The binder covers a patch of Rpo3, an RNA polymerase subunit from Pyrobaculum islandicum, where β-strands lie beside a helix and nearby loops. The surface mixes hydrophobic side chains with charged ones.

Target sequence: MPKATIVEKTPLFLKAVIEGAYPSLVNSIRRVIISELPVMAIDYVVIVSNTSVMYDEMLAHRLGLVPLTTPLQALPPIEDCETGLVDPSECTVRLMLQINAESDKIVYSGDLVSERPDVVPVYKDIPIVKLVKGQSIILEAYAKLGRAKEHAKWQAALASYYYYPRIKVLDEKCKEECKDICKELTNPFECTFNKAWTCRDICGDRLIVEWDRYKYVFWVESFGNYDVETALREAFRILKKKFSDFITTLTQKAGSLVETKV

Starting nanobody sequence: QVQLVETGGGLVQPGGSLRLSCTASGFTFSSYAMNWVRQAPGKGLEWLSRISGSGGSTDYADSVKGRFTISRDNAKNTLYLQMNSLQPDDTAVYFCARTTTYTYSGDKIKIYYFDYWGQGTQVTVSS

This is the structural model for those sequences.
């Protein structure tokens, strides 16, 4: 039975020891977290006026990279938006930027006014563009759910893992010789698997690195669109759906009475 | 030549109504989404409403939702804005504007902008 032991947990970060899982499962969760979690991001803009020094394409690009809070429970599932099961207007959030500079000023991400109070910039202090007196930016930004595999602007989180190293130090001189790589050789959360092997290269037979093929240190860092617990729950939901869809495809094709003449 | 000409502005008392028209020429009117935008004295532009080329989809700014109604008659190449419950802060020059589409293939963000504007019509709401 797989089990997980929490080492560190904050709203935006989790580190855990995972035991009793195949590497394929652990890597599958990591890949889903990195590339497939849905978040809201600005997808298109309607520019009413832009008299700033920043051309429209660059302005739109910078707006697209502003991370937005993403209330997954209050939004339609991304799959329903992609298949047209729900009206496109339910899958889109409008944010307005309406700045007429009466003096020199910097336009920040926090100047975006969202039609949904639960879909807003995660950070209000991201600088977008500087305006001088008399310049204006008036635009509508339209956000939708997307995944990092389509574009990096939809990245929700980073995740990685390494084999849990067990290190035996046979000569205490190794600790000093490897101090620039691992400050604490026997701490598996500081002296990671790869660092341990680098130290092994330095110390030779005076350092023994062991590991279990089914024991890992796993970590996740959320970009703030939602907390790490929400990111993990969604990652497992997606993975379960992938297995369910795969099984359905196999059983439907296996049960088909229609065959192609070849 | 693309031309957009607004008419129907004027003086109205608070709580009154006014209907603006925008006559389009020089392009296939039904192929373009159309907008109303206003500019109050000493203020910047404020987008008000958009209607799709077919007329099947409309959208409004929160400041006018429920009071203003955008419509179009593609047979007459005319865009309308019905304005009800007018207040003094609705005093502005009202413009119609044509949306154009711009696909920026390298950035994955579509950019739309207003390529043609009318001359504007003055609406004054005063007791």
């Amino acid at each position: 039975m797989p089990k997980a032991t929490i080492v560190e947990k904050t709203p935006l970060f989790l580190k855990a020891v995972i035991e009793g899982a195949y590497p394929s499962l652990v890597n599958s969760i990591r890949r889903v977290i990195i590339s497939e979690l849905p978040v809201m991001a600005i997808d298109y803009v309607v520019i009413v006026s832009n008299t700033s020094v920043m051309y429209d394409e660059m302005l739109a690009h910078r707006l697209g990279l502003v991370p937005l809070t993403t209330p997954l429970q209050a939004l339609p599932p991304i799959e329903d938006c992609e298949t047209g099961l729900v009206d496109p207007s339910e899958c889109t959030v409008r944010l307005m930027l309406q700045i007429n500079a009466e003096s020199d000023k910097i336009v920040y991400s926090g100047d975006l006014v969202s039609e949904r109070p639960d879909v807003v910039p995660v950070y209000k202090d991201i600088p977008i563009v500087k305006l001088v007196k008399g310049q204006s930016i008036i635009l509508e930004a339209y956000a939708k759910l997307g995944r990092a595999k389509e574009h990096a602007k939809w990245q929700a989180a980073l995740a990685s893992y390494y084999y849990y190293p067990r290190i035996k130090v046979l000569d205490e001189k190794c600790k000093e010789e490897c101090k620039d790589i691992c400050k604490e050789l026997t701490n598996p959360f500081e002296c990671t698997f790869n660092k341990a092997w680098t130290c092994r290269d330095i110390c030779g037979d005076r350092l023994i690195v062991e590991w279990d093929r089914y024991k890992y240190v796993f970590w996740v860092e959320s970009f703030g669109n939602y907390d790490v617990e929400t990111a993990l729950r969604e990652a497992f939901r997606i993975l379960k759906k992938k297995f369910s869809d795969f099984i359905t495809t196999l059983t439907q094709k296996a049960g088909s009475l229609v065959e192609t003449k070849v | 030549q693309v031309q957009l000409v607004e008419t129907g502005g004027g003086l109205v008392q608070p709580g009154g109504s006014l209907r603006l028209s925008c006559t389009a020429s020089g392009f296939t009117f039904s192929s373009y989404a159309m907008n109303w935008v206003r500019q109050a004295p000493g203020k910047g532009l404020e987008w008000l409403s958009r209607i799709s080329g077919s007329g099947g989809s409309t959208d409004y700014a929160d400041s006018v939702k429920g009071r203003f109604t955008i419509s179009r008659d593609n047979a007459k190449n005319t865009l309308y804005l019905q304005m009800n419950s007018l207040q003094p802060d609705d005093t502005a020059v009202y413009f119609c504007a044509r949306t154009t589409t711009y696909t920026y293939s390298g950035d994955k963000i579509k950019i739309y902008y207003f390529d043609y504007w009318g001359q504007g019509t003055q609406v004054t709401v005063s007791s």

Numbering runs sequentially along each chain, not by an antibody scheme. Every verdict on binding, like every structure, comes from prediction rather than measurement.

Initially, the binder's CDR3 pairs with a target strand, K110 and Y112 making backbone hydrogen bonds to target D43, V45 and I47. Each variant is compared with its parent, the best design so far.

## Variant 1

Q: What does Y102R/D107S/K110Y do in CDR3?

A: It is predicted to be neutral, and the parent stays. Binder Y110 keeps the backbone bonds, which need no particular side chain, and adds packing against target Y44. Serine replaces aspartate against target H61, while binder R102 finds no lasting partner.

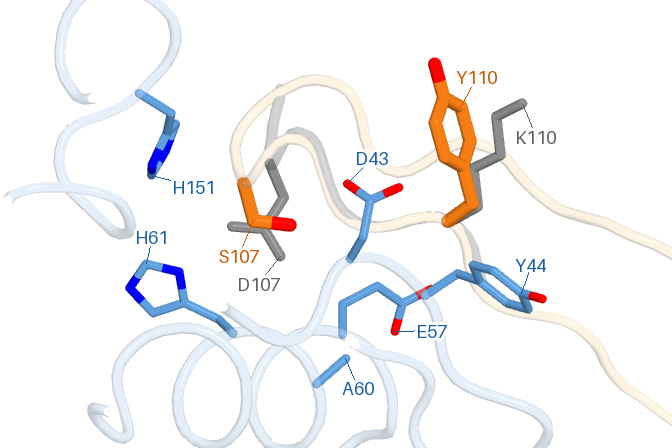
K110Y and D107S near target D43, Y44 and H61, with old side chains gray, new ones orange and target residues blue. Here and below, any dashes link polar atoms that lie close in one sampled model; the text follows the consensus of the predictions, so the two can differ.

## Variant 2

Q: How does S105T/D107S/K108R fare?

A: It is computed to be strongly unfavorable and is dropped. In the parent, binder K108 rests against target H151 and makes a backbone hydrogen bond with target K153. The variant cannot be placed reliably, so contacts cannot identify the cause.

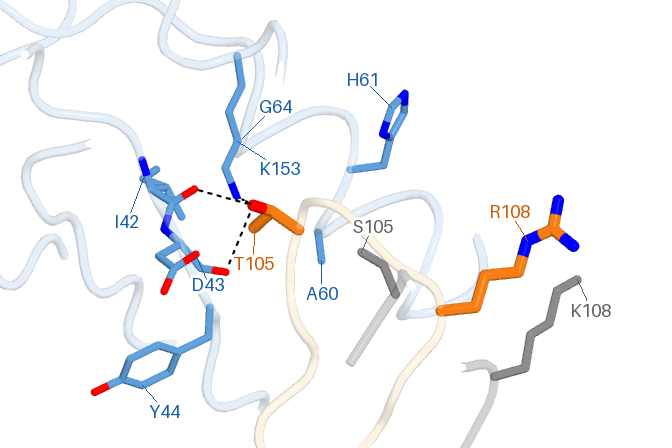
S105T and K108R, with the old binder overlaid on the new pose, near target Y44, H61 and K153.

## Variant 3

Q: What follows from R50G/T99R, spanning CDR2 and CDR3?

A: The predicted effect is neutral, leaving the parent in place. Glycine gives up binder R50's salt bridge to target E140, hydrogen bond to Y142 and packing against V46. Binder R99 now reaches that valine, perhaps compensating.

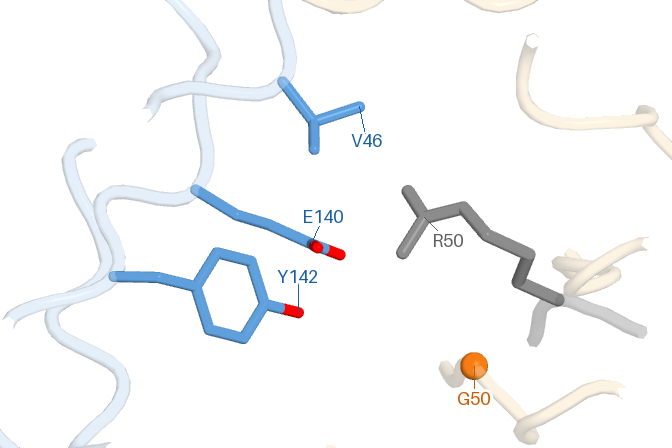
R50G beside target V46, E140 and Y142.

## Variant 4

Q: What happens with K108L/I109H/K110Y?

A: This set is predicted to be severely deleterious and is discarded. No dependable pose emerges. Binder I109 had nestled against target Y44 and A60, which may suit a polar histidine poorly, but that substitution is not tested alone.

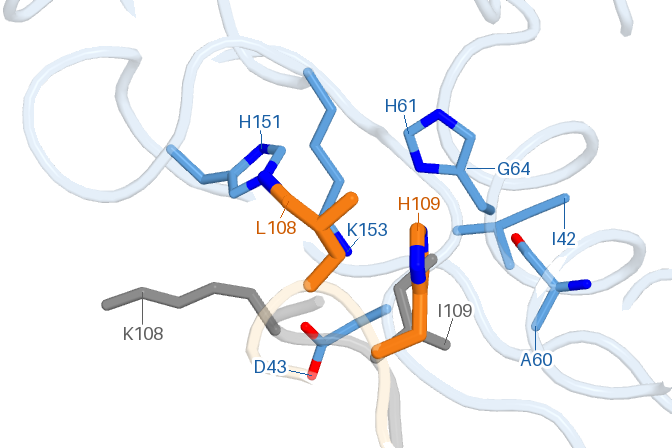
I109H and K108L near target A60, H151 and K153.

## Variant 5

Q: How does Y102R/T103E/D107Y compare?

A: It is computed to be favorable and becomes the parent. Binder Y107 keeps the contact with target H61, while binder R102 and E103 make no steady contribution to the interface. Binder K110 gains a salt bridge to target D43 and packing with Y44, and binder I109 reaches target K153, though binder R50 and Y104 lose packing. The loop may be settling differently.

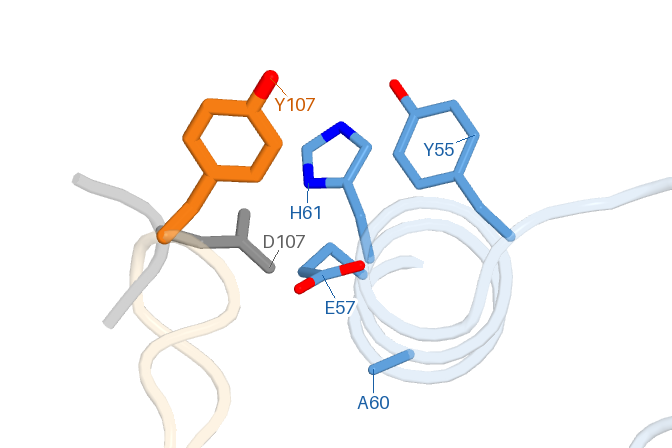
D107Y near target Y55, E57, A60 and H61.

## Variant 6

Q: What does Y107L do alone?

A: The substitution is predicted to be neutral and is not kept. Leucine leaves target H61 and only grazes E57, suggesting that the tyrosine's packing is dispensable.

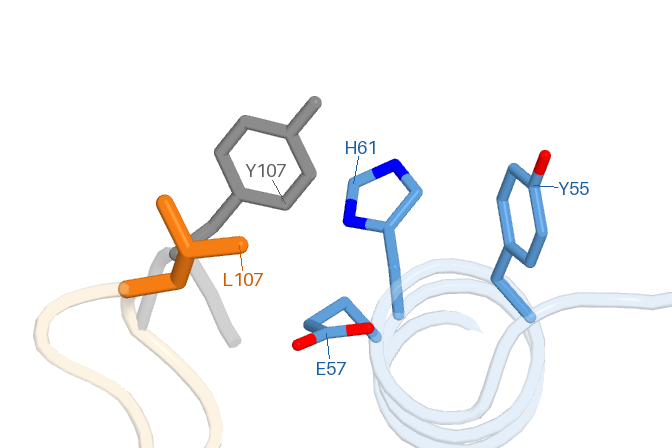
Y107L beside target Y55, E57 and H61.

## Variant 7

Q: And Y107T/I109M?

A: The computed result is again neutral, so the parent stands. Binder T107 lets go of target H61. Methionine keeps target Y44 and A60 but trades G64 and K153 for I42 and D43, and binder K110 loses its salt bridge. Another hydrophobic side chain apparently fits at 109.

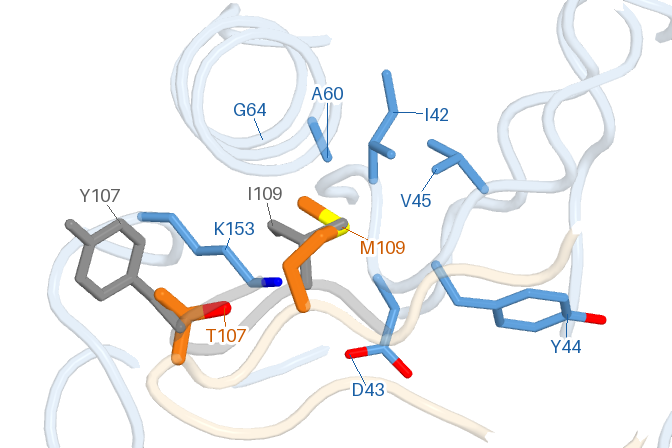
I109M and Y107T near target I42, D43, Y44 and A60.

## Variant 8

Q: What comes of G106K/I109D/K110I/I111V?

A: Computed to be highly unfavorable, it is set aside. Its placement is uncertain. In the parent, binder I109 and I111 both bridge the target's strand and helix. Burying a charge at 109 or shortening 111 could be costly, though neither is isolated.

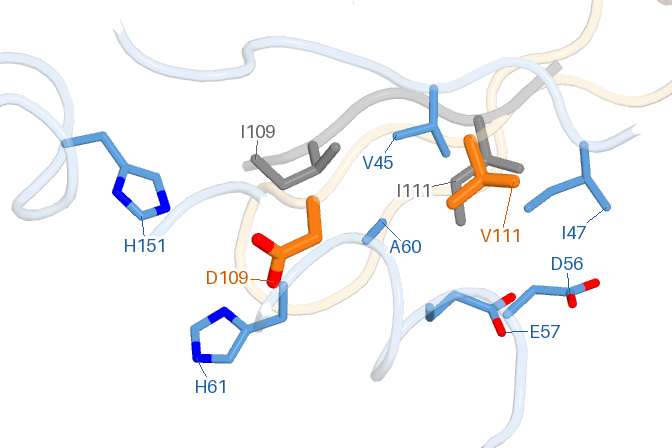
I111V and I109D near target V45, I47, E57 and A60.

## Variant 9

Q: What is the effect of Y107H?

A: Histidine is predicted to be neutral, and the parent remains. It holds no stable contact, further evidence that packing against target H61 is optional.

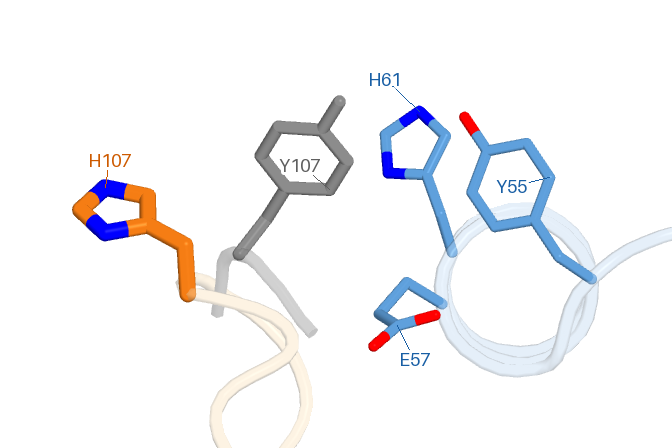
Y107H beside target Y55, E57 and H61.

## Variant 10

Q: How does S57R/Y107T turn out?

A: The pair is computed to make little difference and is not adopted. In CDR2, binder R57 forms a salt bridge with target E115 but approaches the positive R94, so attraction and repulsion may cancel. Binder T107 sits free of the target, and binder K108 loses its backbone bond.

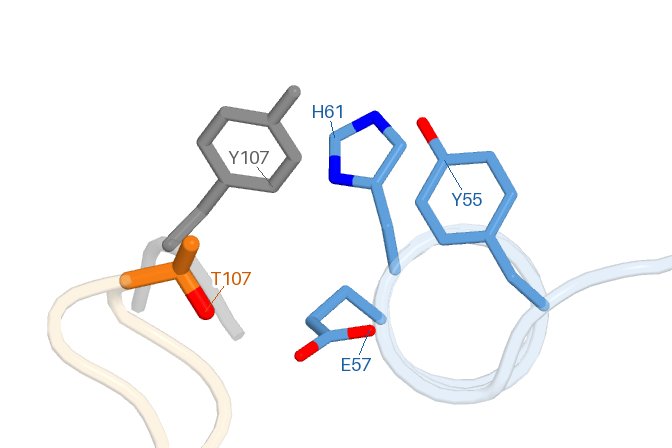
Y107T beside target Y55, E57 and H61.

## Variant 11

Q: What does S31D/D59Y/Y104W/Y107T/F114Y do across the three CDRs?

A: It is predicted to be beneficial and is the new parent. Binder Y114 preserves the ring's packing against target V46 and V48 and adds a hydrogen bond to E140, presumably through its hydroxyl. Binder Y59 lies against target R94, replacing an aspartate that sat near the like-charged target E115.

Binder T107 meets target E57, which binder W104 merely brushes. Binder D31 has no consistent contact, and K108's backbone bond disappears. The new tyrosines are plausible contributors, but the credit belongs to the group.

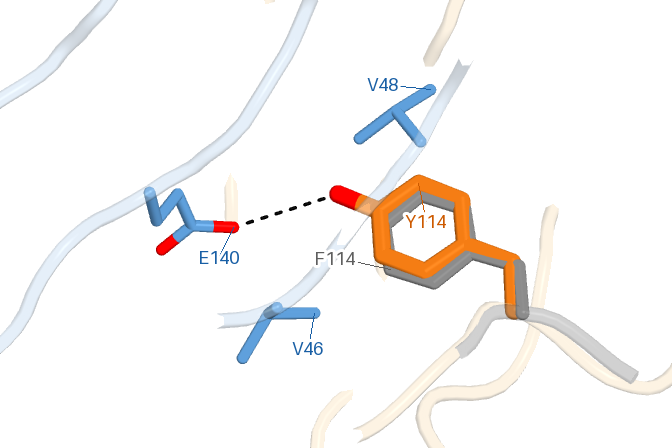
F114Y with target V46, V48 and E140.

## Variant 12

Q: Where does T99R/K108G lead?

A: The pair is computed to be unfavorable and is dropped. Arginine contacts target V46, as threonine does in the parent. Glycine restores the backbone bond to target K153 but forfeits the lysine's packing against H151, and may also loosen the loop.

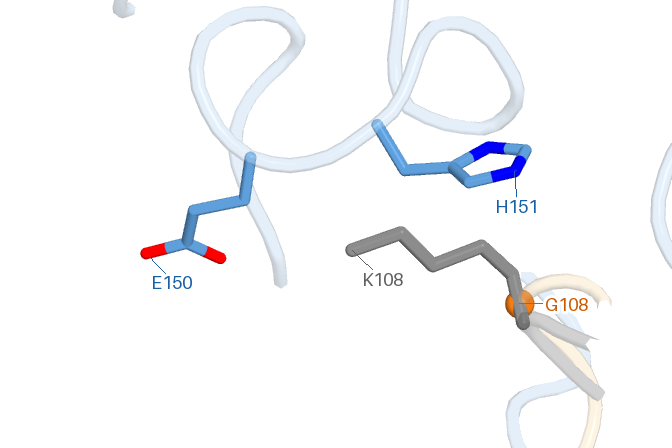
K108G beside target E150 and H151.

## Variant 13

Q: What about G106P/K108G?

A: This pairing is predicted to be deleterious, so the parent holds. Binder P106 gains packing with target E57, and binder T107 and G108 gain backbone bonds to target H151 and K153. The lysine's packing is again missing, making the shared K108G the likely, though unproven, cause.

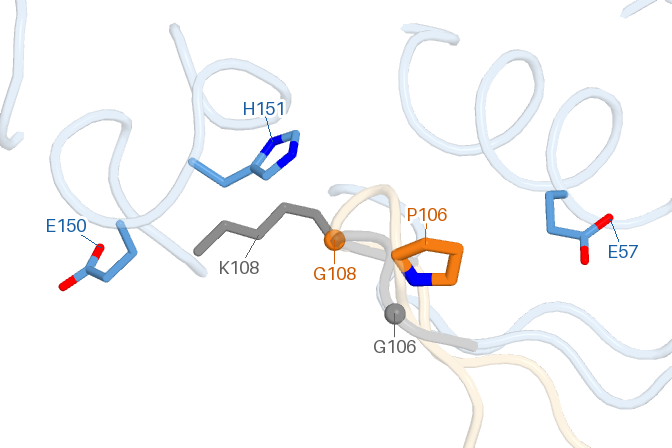
K108G and G106P near target E57, E150 and H151.

## Variant 14

Q: How does R50S/T99R/G106K perform?

A: Computed to be favorable, it takes over as parent. Serine surrenders binder R50's bonds to target E140 and Y142, only skimming R94 and E140. Binder R99 maintains contact with target V46, and binder K106 has no settled partner. These contacts do not explain the gain.

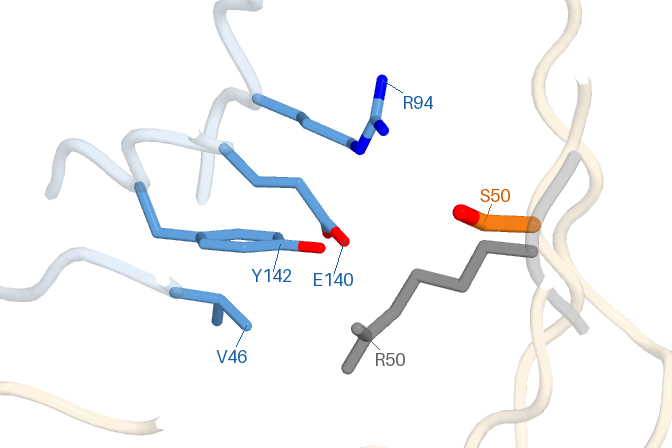
R50S near target V46, R94, E140 and Y142.

## Variant 15

Q: What does Y113N do?

A: It is predicted to be deleterious, and the tyrosine stays. Binder Y113 packs against target I47 and D56 and hydrogen-bonds to the latter, whereas the smaller asparagine scarcely reaches target V46 and I47. Binder I109 and K110 also lose packing. New salt bridges, from binder K43 and R99 to target E102 and E140 respectively, apparently cannot replace the ring.

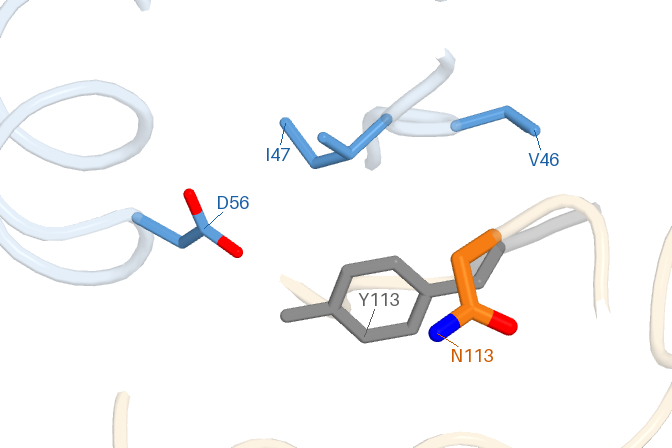
Y113N beside target V46, I47 and D56.

## The resulting design

Variant 14 is the best overall, predicted to be far more favorable than the start, with a confidently modelled interface. It carries S31D/R50S/D59Y/T99R/Y102R/T103E/Y104W/G106K/D107T/F114Y.

Final sequence: QVQLVETGGGLVQPGGSLRLSCTASGFTFSDYAMNWVRQAPGKGLEWLSSISGSGGSTYYADSVKGRFTISRDNAKNTLYLQMNSLQPDDTAVYFCARRTTREWSKTKIKIYYYDYWGQGTQVTVSS

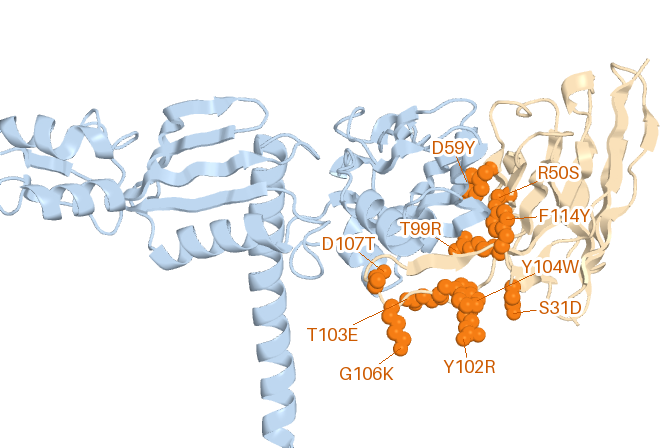
The final complex, with the target pale blue, the binder pale orange and side chains that differ from the start as orange spheres.

The predictions favor a CDR3 whose backbone at 110 and 112 pairs with target D43, V45 and I47. Around that pairing, they favor hydrophobic side chains at binder 109 and 111 against the helix near target A60, lysine at 108 against target H151, and tyrosine at 113 over target I47 and D56. Only the last preference rests on a single substitution.

In the best model, binder Y112 and Y114 cover target Y44, V46 and V48, with Y114 also bonding to target E140. Binder W47 and Y59 lie against target R94, and binder W117 against target V48. Binder 107 accepts varied side chains, and the salt bridge from binder 50 appears expendable.

The predictions argue against shrinking Y113 to a small polar residue and, less directly, against replacing K108 or putting polar or charged side chains at 109.